An antibody Fv against a Cytophagales DUF4252 domain-containing protein

The starting design was an antibody Fv that sat on its target, a DUF4252 domain-containing protein from Cytophagales, mainly through a long CDR-H3.

Target: MKKWISLIVLMMMASVAQAQDDAIVKFFSKYMEQDDFSRVYISPKMMQMAGGFLKSSAQEGDDEDAKEMGELISKVKGIRILSGEKVDGKALYKEAMGTLTRNKYEDLMDVQDKESSLKFMVREEGGKVVELLMISGSNSEFTLLSMLGNFTYQDLNMLAEKTDLPGMNEYGSGKKKNK

Starting design: VH: EVQLVESGGGLVQPGGSLRLSCAASGFTFSGYYMNWVRQAPGKGLEWVGEIKSKAYGGTTHYAESVKGRFTISRDDSKNSLYLQMNSLKTEDTAVYYCARPPYVLIPFLRIRLSQDPWGQGTTVTVSS VL: DIVMTQTPLSLSVTPGQPASISCKSSQSLLRNGGKDYLNWVLQKPGQSPQRLIYEASKRASGVPDRFSGSGSGTDFTLKISRVEAEDVGVYYCMQDYELTTFGQGTKLEIK

A model of the two together, with the target as the first chain:
């Protein structure tokens, strides 16, 4: 009896560790082949090439935005986006939150209104943000964004200001869009 | 300092051909999309076409009014953009500008920049 | 192609008075990041075009605060709170949502 209890505990501990590692991948895999969904992956190599290009171009030109963005973009280790159109985005939001809230994510911003739900969460390692997770759902649209890297919170604000990543405009300043 | 300088404009007869050049300096040309825009005498601005950076396929898109007659190309080793204009019509008479869009594009990610430089333009006159 | 429709096509304004220009797109210019890819461009006489407004409402560097942009989706407005002599030229709305297209232009003149 004692041997079986120890084996069960070890198996349960291993299962929890594996589930945390795979949660985002599993959610993406569940929906990515369905007709109403699309997936975007932007590789670390693409981010490094874009970041290096922006830094090099800024040294020759006077574009301060290019210099700052080049340094930031080089810190991004990949972006994954799952988008659903003509879907029950509120139901998908609830499902995603139920799947992902037990991971080592900390809530960063939560915007709830009658027509949509939006949440930003972060996973930190060693005092740095290593993943930004954004989940958005409305009556007709759903978006899940996972961005990997090694960021400060100032870096995340700059991304919200200067890029077109889904939902990022609502994060960066604590200011919401006027409605 | 970012500069775009167009050249190669001139007088040409209908049905003729002409090749415009745009020399770029002050930035890493190879990483940017580039546009051609034209303005007929006394008329508004009309987008002619774009060419993507090599890293994103180097493909081109054209306004319907020039499709099949105009070809945009680039030579990144010379920091140069080209517009080959064939089967010219009198309505192609315009000042032609090259322009760099104020963004860098990777798939589904647009990165905004503060500058969107334009050249001074080169004049093409298509007349019998 | 995205069609940009601009009104009016001509304005004659007394110095110090306001001006307003409307632009309508044939489809929404609002992208995933919540930004509208609508620009306002001014071409002064004898000059290359210059951008005044990007993302519908944000002023480009060096643009006076008497210029303001508003709107979202398909309907956009440029306002000049007090027209000055140096504001003479042709104003274009321009979308960069998908490829690029311009409105017809609005010629601004001083009465």
């Amino acid at each position: 009896m004692k041997k079986w209890i120890s084996l069960i505990v070890l198996m349960m501990m291993a299962s929890v560790a594996q589930a945390q590692d795979d949660a985002i991948v599993k959610f993406f895999s569940k929906y990515m082949e369905q007709d109403d969904f699309s997936r975007v992956y932007i590789s670390p190599k693409m981010m490094q090439m874009a970041g290096g290009f922006l830094k090099s171009s800024a040294q020759e030109g006077d574009d301060e935005d290019a210099k700052e963005m080049g340094e930031l973009i080089s810190k991004v280790k990949g972006i994954r986006i799952l988008s659903g159109e003509k879907v029950d985005g509120k139901a998908l939001y609830k499902e995603a939150m139920g799947t992902l809230t037990r991971n080592k994510y900390e809530d960063l911003m939560d915007v709830q209104d009658k027509e949509s739900s939006l949440k930003f969460m972060v996973r930190e390692e060693g005092g740095k943000v290593v993943e930004l997770l954004m989940i958005s759902g409305s009556n007709s649209e759903f978006t899940l964004l996972s961005m990997l890297g090694n960021f400060t919170y100032q870096d995340l604000n700059m991304l919200a200001e200067k890029t077109d990543l889904p939902g990022m405009n609502e994060y960066g300043s604590g200011k919401k869009k006027n409605k | 300092e970012v500069q775009l300088v167009e050249s190669g404009g001139g007088l040409v007869q209908p049905g003729g051909s002409l090749r415009l050049s745009c020399a770029a300096s002050g930035f890493t040309f190879s990483g940017y999309y580039m546009n051609w825009v034209r303005q007929a005498p006394g008329k508004g601005l009309e987008w002619v076409g774009e060419i993507k950076s090599k890293a994103y396929g180097g493909t081109t898109h054209y306004a319907e009014s020039v499709k099949g007659r105009f070809t945009i190309s680039r030579d990144d080793s010379k920091n140069s953009l080209y517009l080959q204009m064939n089967s010219l019509k009198t309505e192609d008479t315009a000042v032609y500008y090259c322009a760099r869009p104020p963004y860098v594009l990777i798939p589904f990610l647009r990165i905004r920049l503060s500058q969107d430089p334009w050249g001074q333009g080169t004049t093409v006159t298509v007349s019998s | 192609d995205i069609v940009m429709t601009q009104t009016p096509l001509s304005l004659s304004v007394t110095p110090g008075q306001p001006a307003s220009i409307s632009c309508k797109s044939s489809q929404s210019l609002l992208r995933n990041g919540g930004k509208d890819y609508l620009n306002w461009v001014l071409q002064k006489p004898g000059q290359s075009p210059q951008r005044l407004i990007y993302e519908a409402s944000k002023r480009a560097s060096g643009v006076p605060d008497r210029f303001s942009g508003s709107g979202s989706g398909t309907d956009f407005t440029l306002k000049i709170s007090r027209v000055e002599a140096e504001d003479v030229g042709v104003y274009y709305c321009m979308q960069d949502y998908e490829l690029t297209t311009f409105g017809q232009g609005t010629k601004l003149e001083i009465k």

HC and LC mark the binder's heavy and light chains, each numbered sequentially rather than by an antibody scheme. Residues with neither label belong to the target.

In CDR-H3, HC Val104, HC Ile106, HC Phe108, HC Leu109 and HC Ile111 covered largely hydrophobic surface, while HC Arg110 and HC Arg112 paired backbones with Asp164 and Lys162. CDR-H1 lay along Phe53 to Gly61, and the light chain reached Ala160 to Asp164. All structures and binding effects here were computed, not measured, and could be mistaken.

1. What HC I106H/P107L did, basically, was reduce predicted binding. In CDR-H3, HC Ile106 had rested against Ile42, Met46 and Met47, with HC Pro107 grazing the same area. The variant could not be placed reliably. Polar histidine may have suited this greasy patch poorly, or losing proline may have loosened the loop.

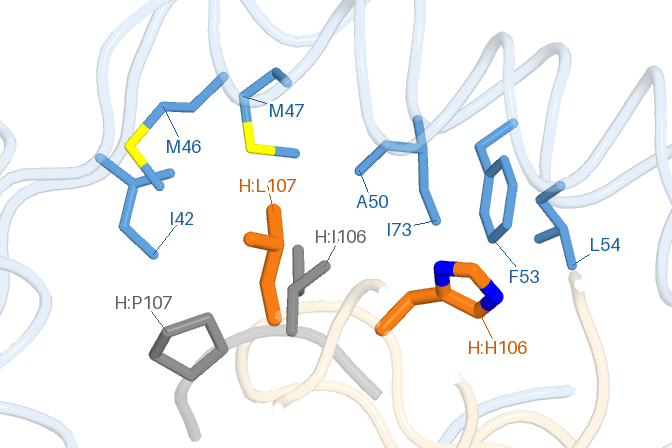
HC I106H/P107L, with old side chains gray, new ones orange and target residues blue, including Ile42, Met46 and Met47. Each close-up shows one of several predicted models, with close polar atoms joined by dashes; the description keeps to bonds found in a majority of the models.

2. For HC G26E/R110P, the predicted effect on binding was strongly unfavorable. HC Gly26 in CDR-H1 and HC Arg110 had hydrogen-bonded backbone to backbone with Gly61 and Asp164, respectively. No dependable pose emerged. Proline lacks an amide hydrogen and restricts the backbone, so it plausibly disrupted the Asp164 pairing.

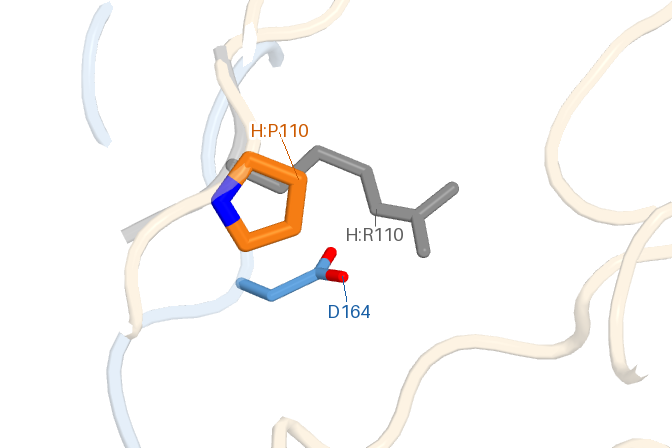
HC R110P beside Asp164.

3. For the HC G26H/R110N variant, the interface was predicted to bind worse. Its placement was again uncertain. Although both original contacts ran through the backbone, side chains can influence the shape that backbone adopts. Since the two positions changed together both times, neither could be singled out.

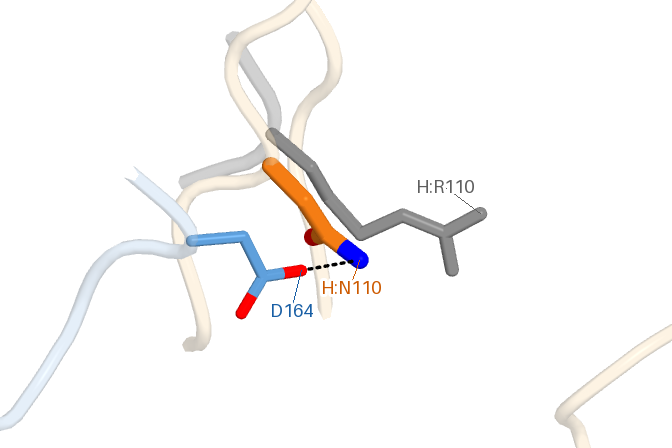
HC R110N beside Asp164.

4. Under HC F27H/L113K, interaction with the target was predicted to be disfavored. The HC Phe27 backbone had bonded to Glu60, and HC Leu113 in CDR-H3 had leaned on Ala66. The new contacts were unresolved, but making two hydrophobic side chains more polar may have cost packing at the interface or within the Fv.

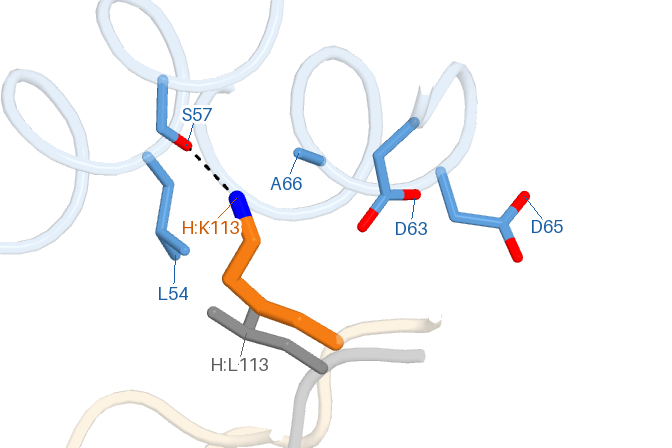
HC L113K among Leu54, Ser57, Asp63, Asp65 and Ala66.

5. HC L105P with LC G33N reduced predicted binding. HC Leu105 had made no consistent target contact, and LC Gly33 in CDR-L1 had only brushed Leu165 and Asn169. With no trustworthy pose for the variant, the contacts did not explain the loss, though proline might have distorted CDR-H3.

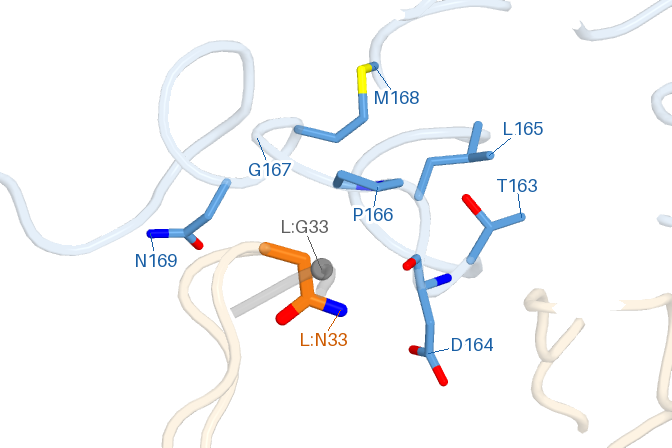
LC G33N beside the target loop from Thr163 to Asn169.

6. The computed effect of HC L109D with LC R31K on binding was strongly unfavorable. HC Leu109 had nestled among Ile42, Thr163 and Leu165, whereas LC Arg31 scarcely reached Asp164. The variant found no convincing placement. Putting a carboxylate in a mostly nonpolar site seemed a likelier cause than the conservative LC mutation.

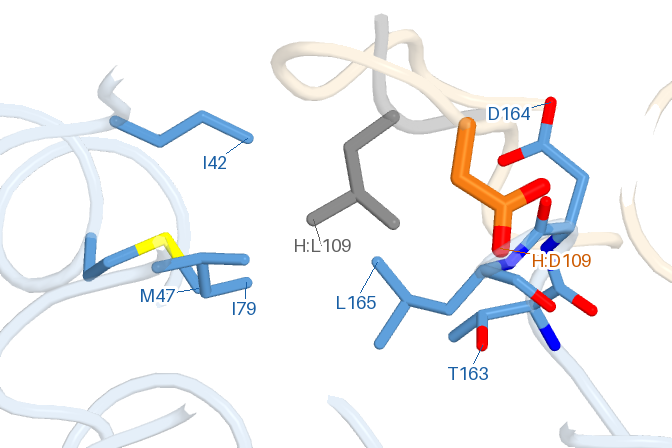
HC L109D laid onto the earlier design's pose, near Ile42, Met47, Thr163 and Leu165.

7. For HC G31I/Y32I, the modelled interface bound far worse. In CDR-H1, HC Gly31 had hardly met Phe53, but HC Tyr32 had lain against Phe53 and Ser57 and hydrogen-bonded to the latter. The new pose was unreliable. Losing the tyrosine's ring and hydroxyl was a plausible cause, as isoleucine offers neither.

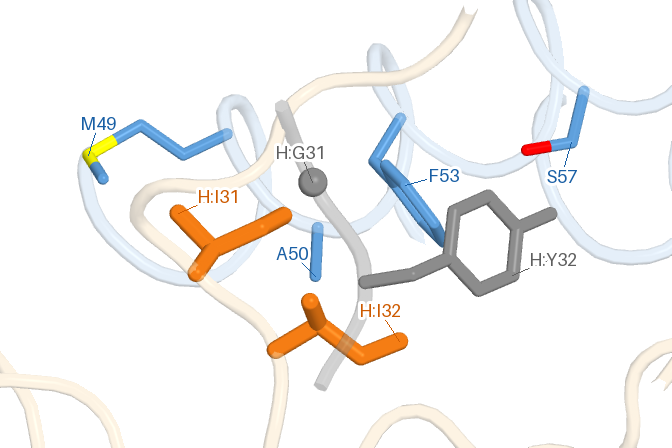
HC G31I/Y32I with Met49, Ala50, Phe53 and Ser57.

8. Under HC Q115K with LC G33S, interaction was predicted to be favored, and this became the working design. Where glycine had made only glancing contact, LC Ser33 pressed on Asp164 and paired backbones with Asn169, and neighboring LC Asn32 gained a backbone bond with Gly167. HC Lys115 only skimmed Gly61 to Asp63, giving up glutamine's packing on Asp63, and HC Arg112 lost its salt bridge to Asp65. Better seating of CDR-L1 may have outweighed those losses, but neither mutation was tested alone.

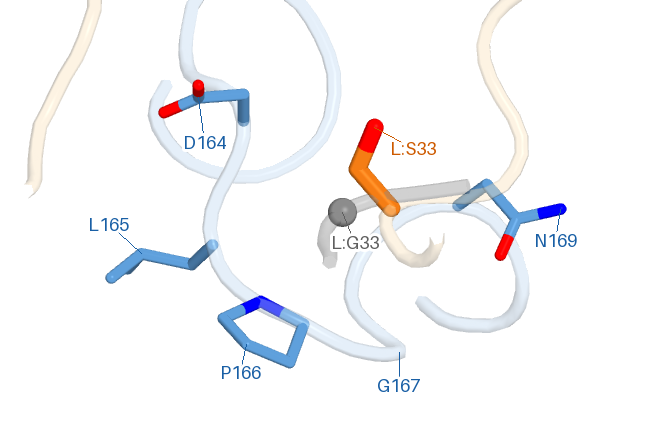
LC G33S with Asp164, Leu165, Pro166, Gly167 and Asn169.

9. What HC L109R with LC L30Q did was sharply reduce predicted binding. HC Leu109 had been touching Thr163 and Leu165, while LC Leu30 had no lasting target contact. No reliable pose resulted. Both charges had now fared badly at HC position 109, suggesting a need for a nonpolar side chain, although each came with a second mutation.

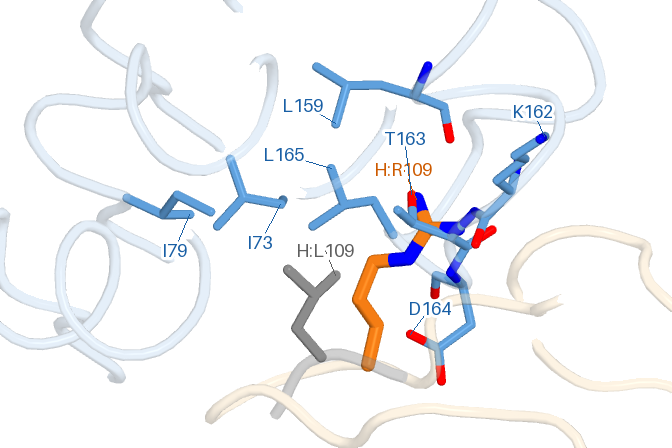
HC L109R laid onto the earlier design's pose, near Ile73, Ile79, Thr163 and Leu165.

10. For HC S114Q with LC N32A, the expected effect on binding was unfavorable. HC Gln114 kept serine's hydrogen bond to Asp65, adding packing there and a backbone bond to Asp63. However, LC Ala32 lost asparagine's contacts with Pro166 and Gly167, and the bond from LC Ser33 to Asn169 disappeared. Loosening this part of CDR-L1 probably cost more than was gained, even with new LC hydrogen bonds to Asp164.

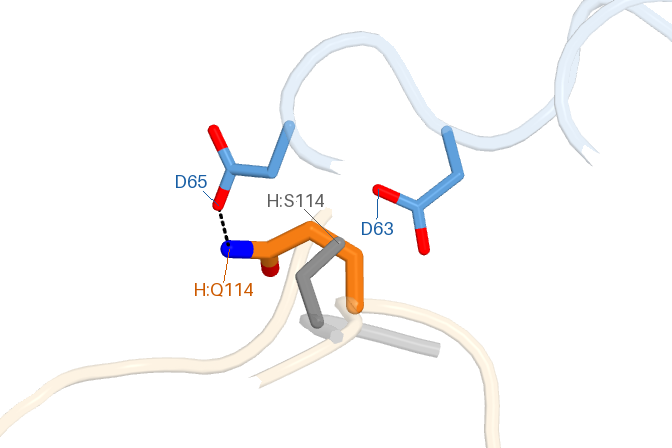
HC S114Q beside Asp63 and Asp65.

11. For the HC Y32L/R112K variant, the interface was computed to bind worse. HC Leu32 retained none of tyrosine's hold on Phe53 and Ser57, and HC Thr28 and HC Val104 also came off Phe53. HC Lys112 preserved arginine's backbone pairing and packing with Lys162 and formed a salt bridge to Glu161. That pointed to the missing tyrosine as the likelier problem.

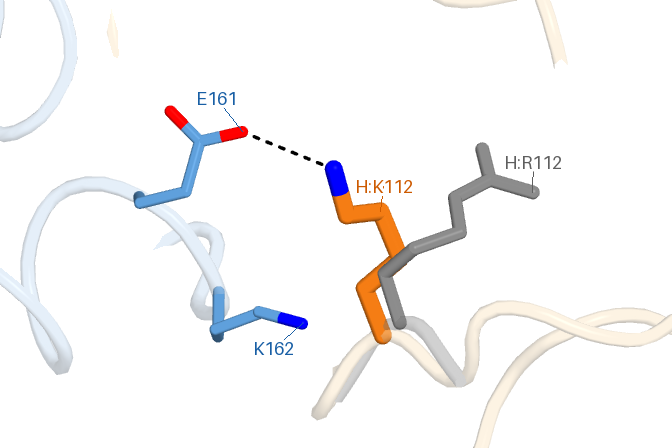
HC R112K beside Glu161 and Lys162.

12. Under HC T28N/S114E, the modelled interaction was favored, and both mutations joined the working design. HC Asn28 stayed against Phe53 and Ser57, as threonine had, and added backbone hydrogen bonds to Ser57 and Glu60. HC Glu114 exchanged serine's hydrogen bond to Asp65 for a backbone bond and packing, and formed a salt bridge with Lys162. Together these gains apparently offset placing a negative charge near Asp65 and losing the bridge between LC Lys58 and Glu161.

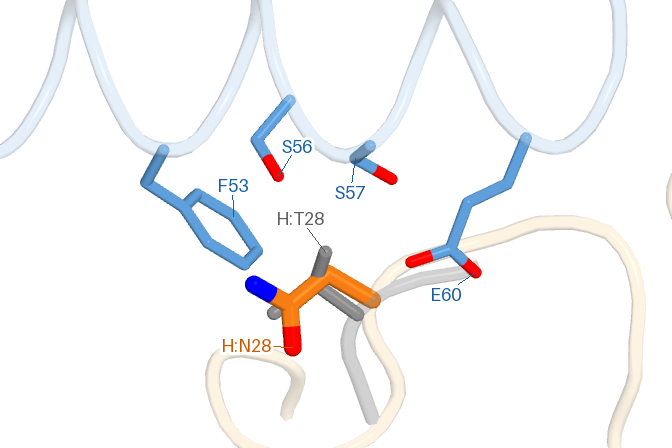
HC T28N with Phe53, Ser56, Ser57 and Glu60.

13. HC G31I/V104F boosted predicted binding and was carried into the working design. HC Ile31 settled onto Phe53, which glycine had merely grazed, and HC Phe104 extended valine's coverage of Phe53 and Leu54 to Ala50. The larger hydrophobic side chains probably filled space along this helix. The HC N-terminus also engaged Asp62 and Asp63, though HC Tyr32 left Phe53. Because HC G31I was tolerated here, HC Y32I looked the more likely liability in variant 7.

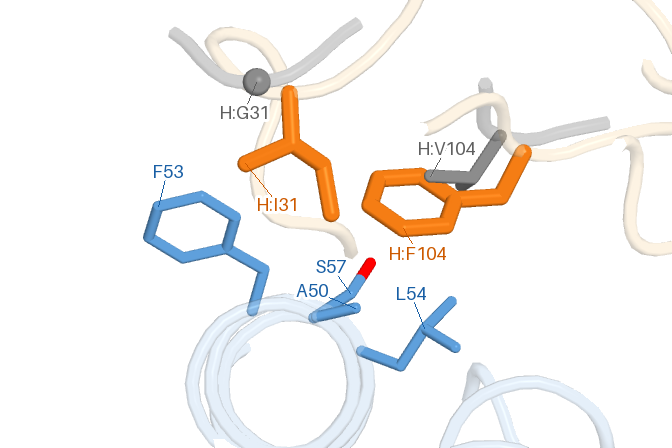
HC G31I/V104F with Ala50, Phe53, Leu54 and Ser57.

14. The predicted effect of HC Y32W/R112G on binding was strongly unfavorable. HC Trp32 reached Phe53 but lacked tyrosine's hydrogen bonds to Ser57 and Asp63. HC Gly112 lost arginine's salt bridge to Glu161 and its backbone pairing and packing with Lys162. The binder also shifted on the target, perhaps because a bulkier ring and a more flexible CDR-H3 disturbed two anchors at once.

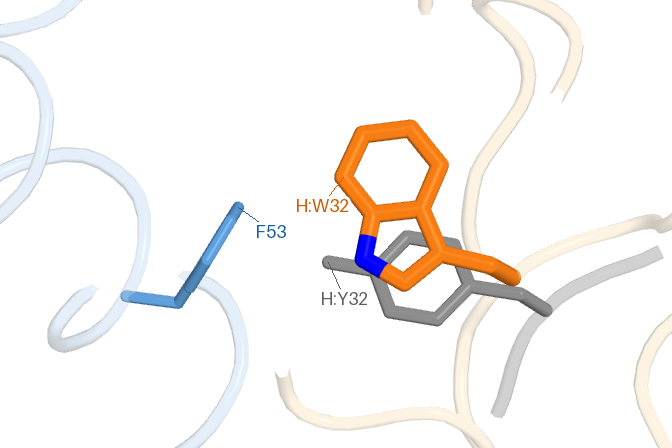
HC Y32W beside Phe53, with the old binder laid onto the new pose.

15. For HC F104I with LC N32G, the interface was predicted to bind far worse. HC Ile104 held Leu54 but no longer covered Ala50 or Phe53. LC Gly32 kept the backbone bond with Gly167 but lost asparagine's packing against Pro166. Both smaller residues gave up contact surface, so either or both could have caused the drop.

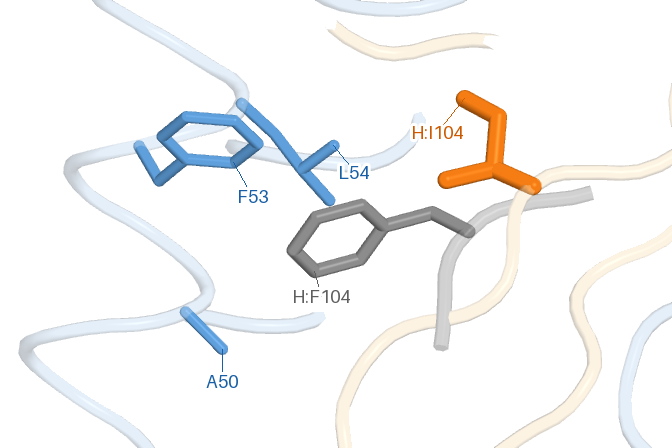
HC F104I with Ala50, Phe53 and Leu54.

The best design overall was variant 13, carrying HC T28N/G31I/V104F/S114E/Q115K and LC G33S. It was predicted to bind far better than the starting design, with a confidently modelled interface.

Final design: VH: EVQLVESGGGLVQPGGSLRLSCAASGFNFSIYYMNWVRQAPGKGLEWVGEIKSKAYGGTTHYAESVKGRFTISRDDSKNSLYLQMNSLKTEDTAVYYCARPPYFLIPFLRIRLEKDPWGQGTTVTVSS VL: DIVMTQTPLSLSVTPGQPASISCKSSQSLLRNSGKDYLNWVLQKPGQSPQRLIYEASKRASGVPDRFSGSGSGTDFTLKISRVEAEDVGVYYCMQDYELTTFGQGTKLEIK

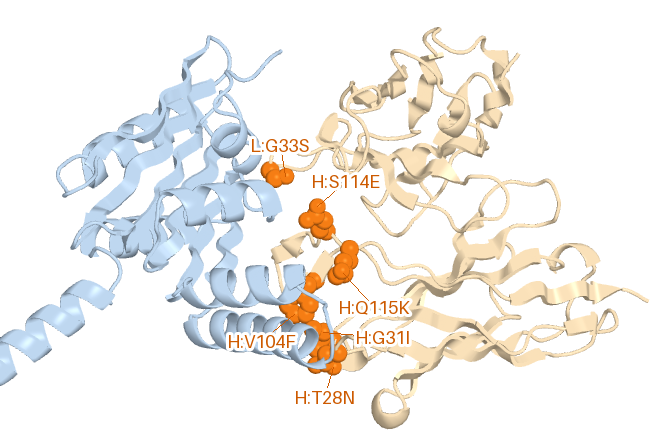
The whole final complex, with the target pale blue, the binder pale orange and side chains that differ from the start as orange spheres.

Mutations always came in pairs, so preferences at single positions remained inferences. The predictions favored hydrophobic bulk against Ala50, Phe53 and Leu54, supplied by aromatic HC Phe104 alongside HC Ile31, and a nonpolar CDR-H3 surface that kept HC Ile106, HC Leu109 and HC Leu113. They also favored HC Tyr32, whose ring and hydroxyl suited the site by Ser57 and Asp63.

Around this core, the predictions favored polar residues and backbone hydrogen bonds. HC Arg110, HC Arg112, LC Asn32 and small LC Ser33 held the stretch from Glu161 to Asn169, while HC Asn28 engaged Ser56 and Ser57, and the backbones of HC Glu114 and HC Lys115 met Asp65. They disfavored variants with a charge at HC position 109, a replacement for HC Tyr32, a new proline in CDR-H3, or a smaller side chain in place of HC Phe104, HC Arg112 or LC Asn32.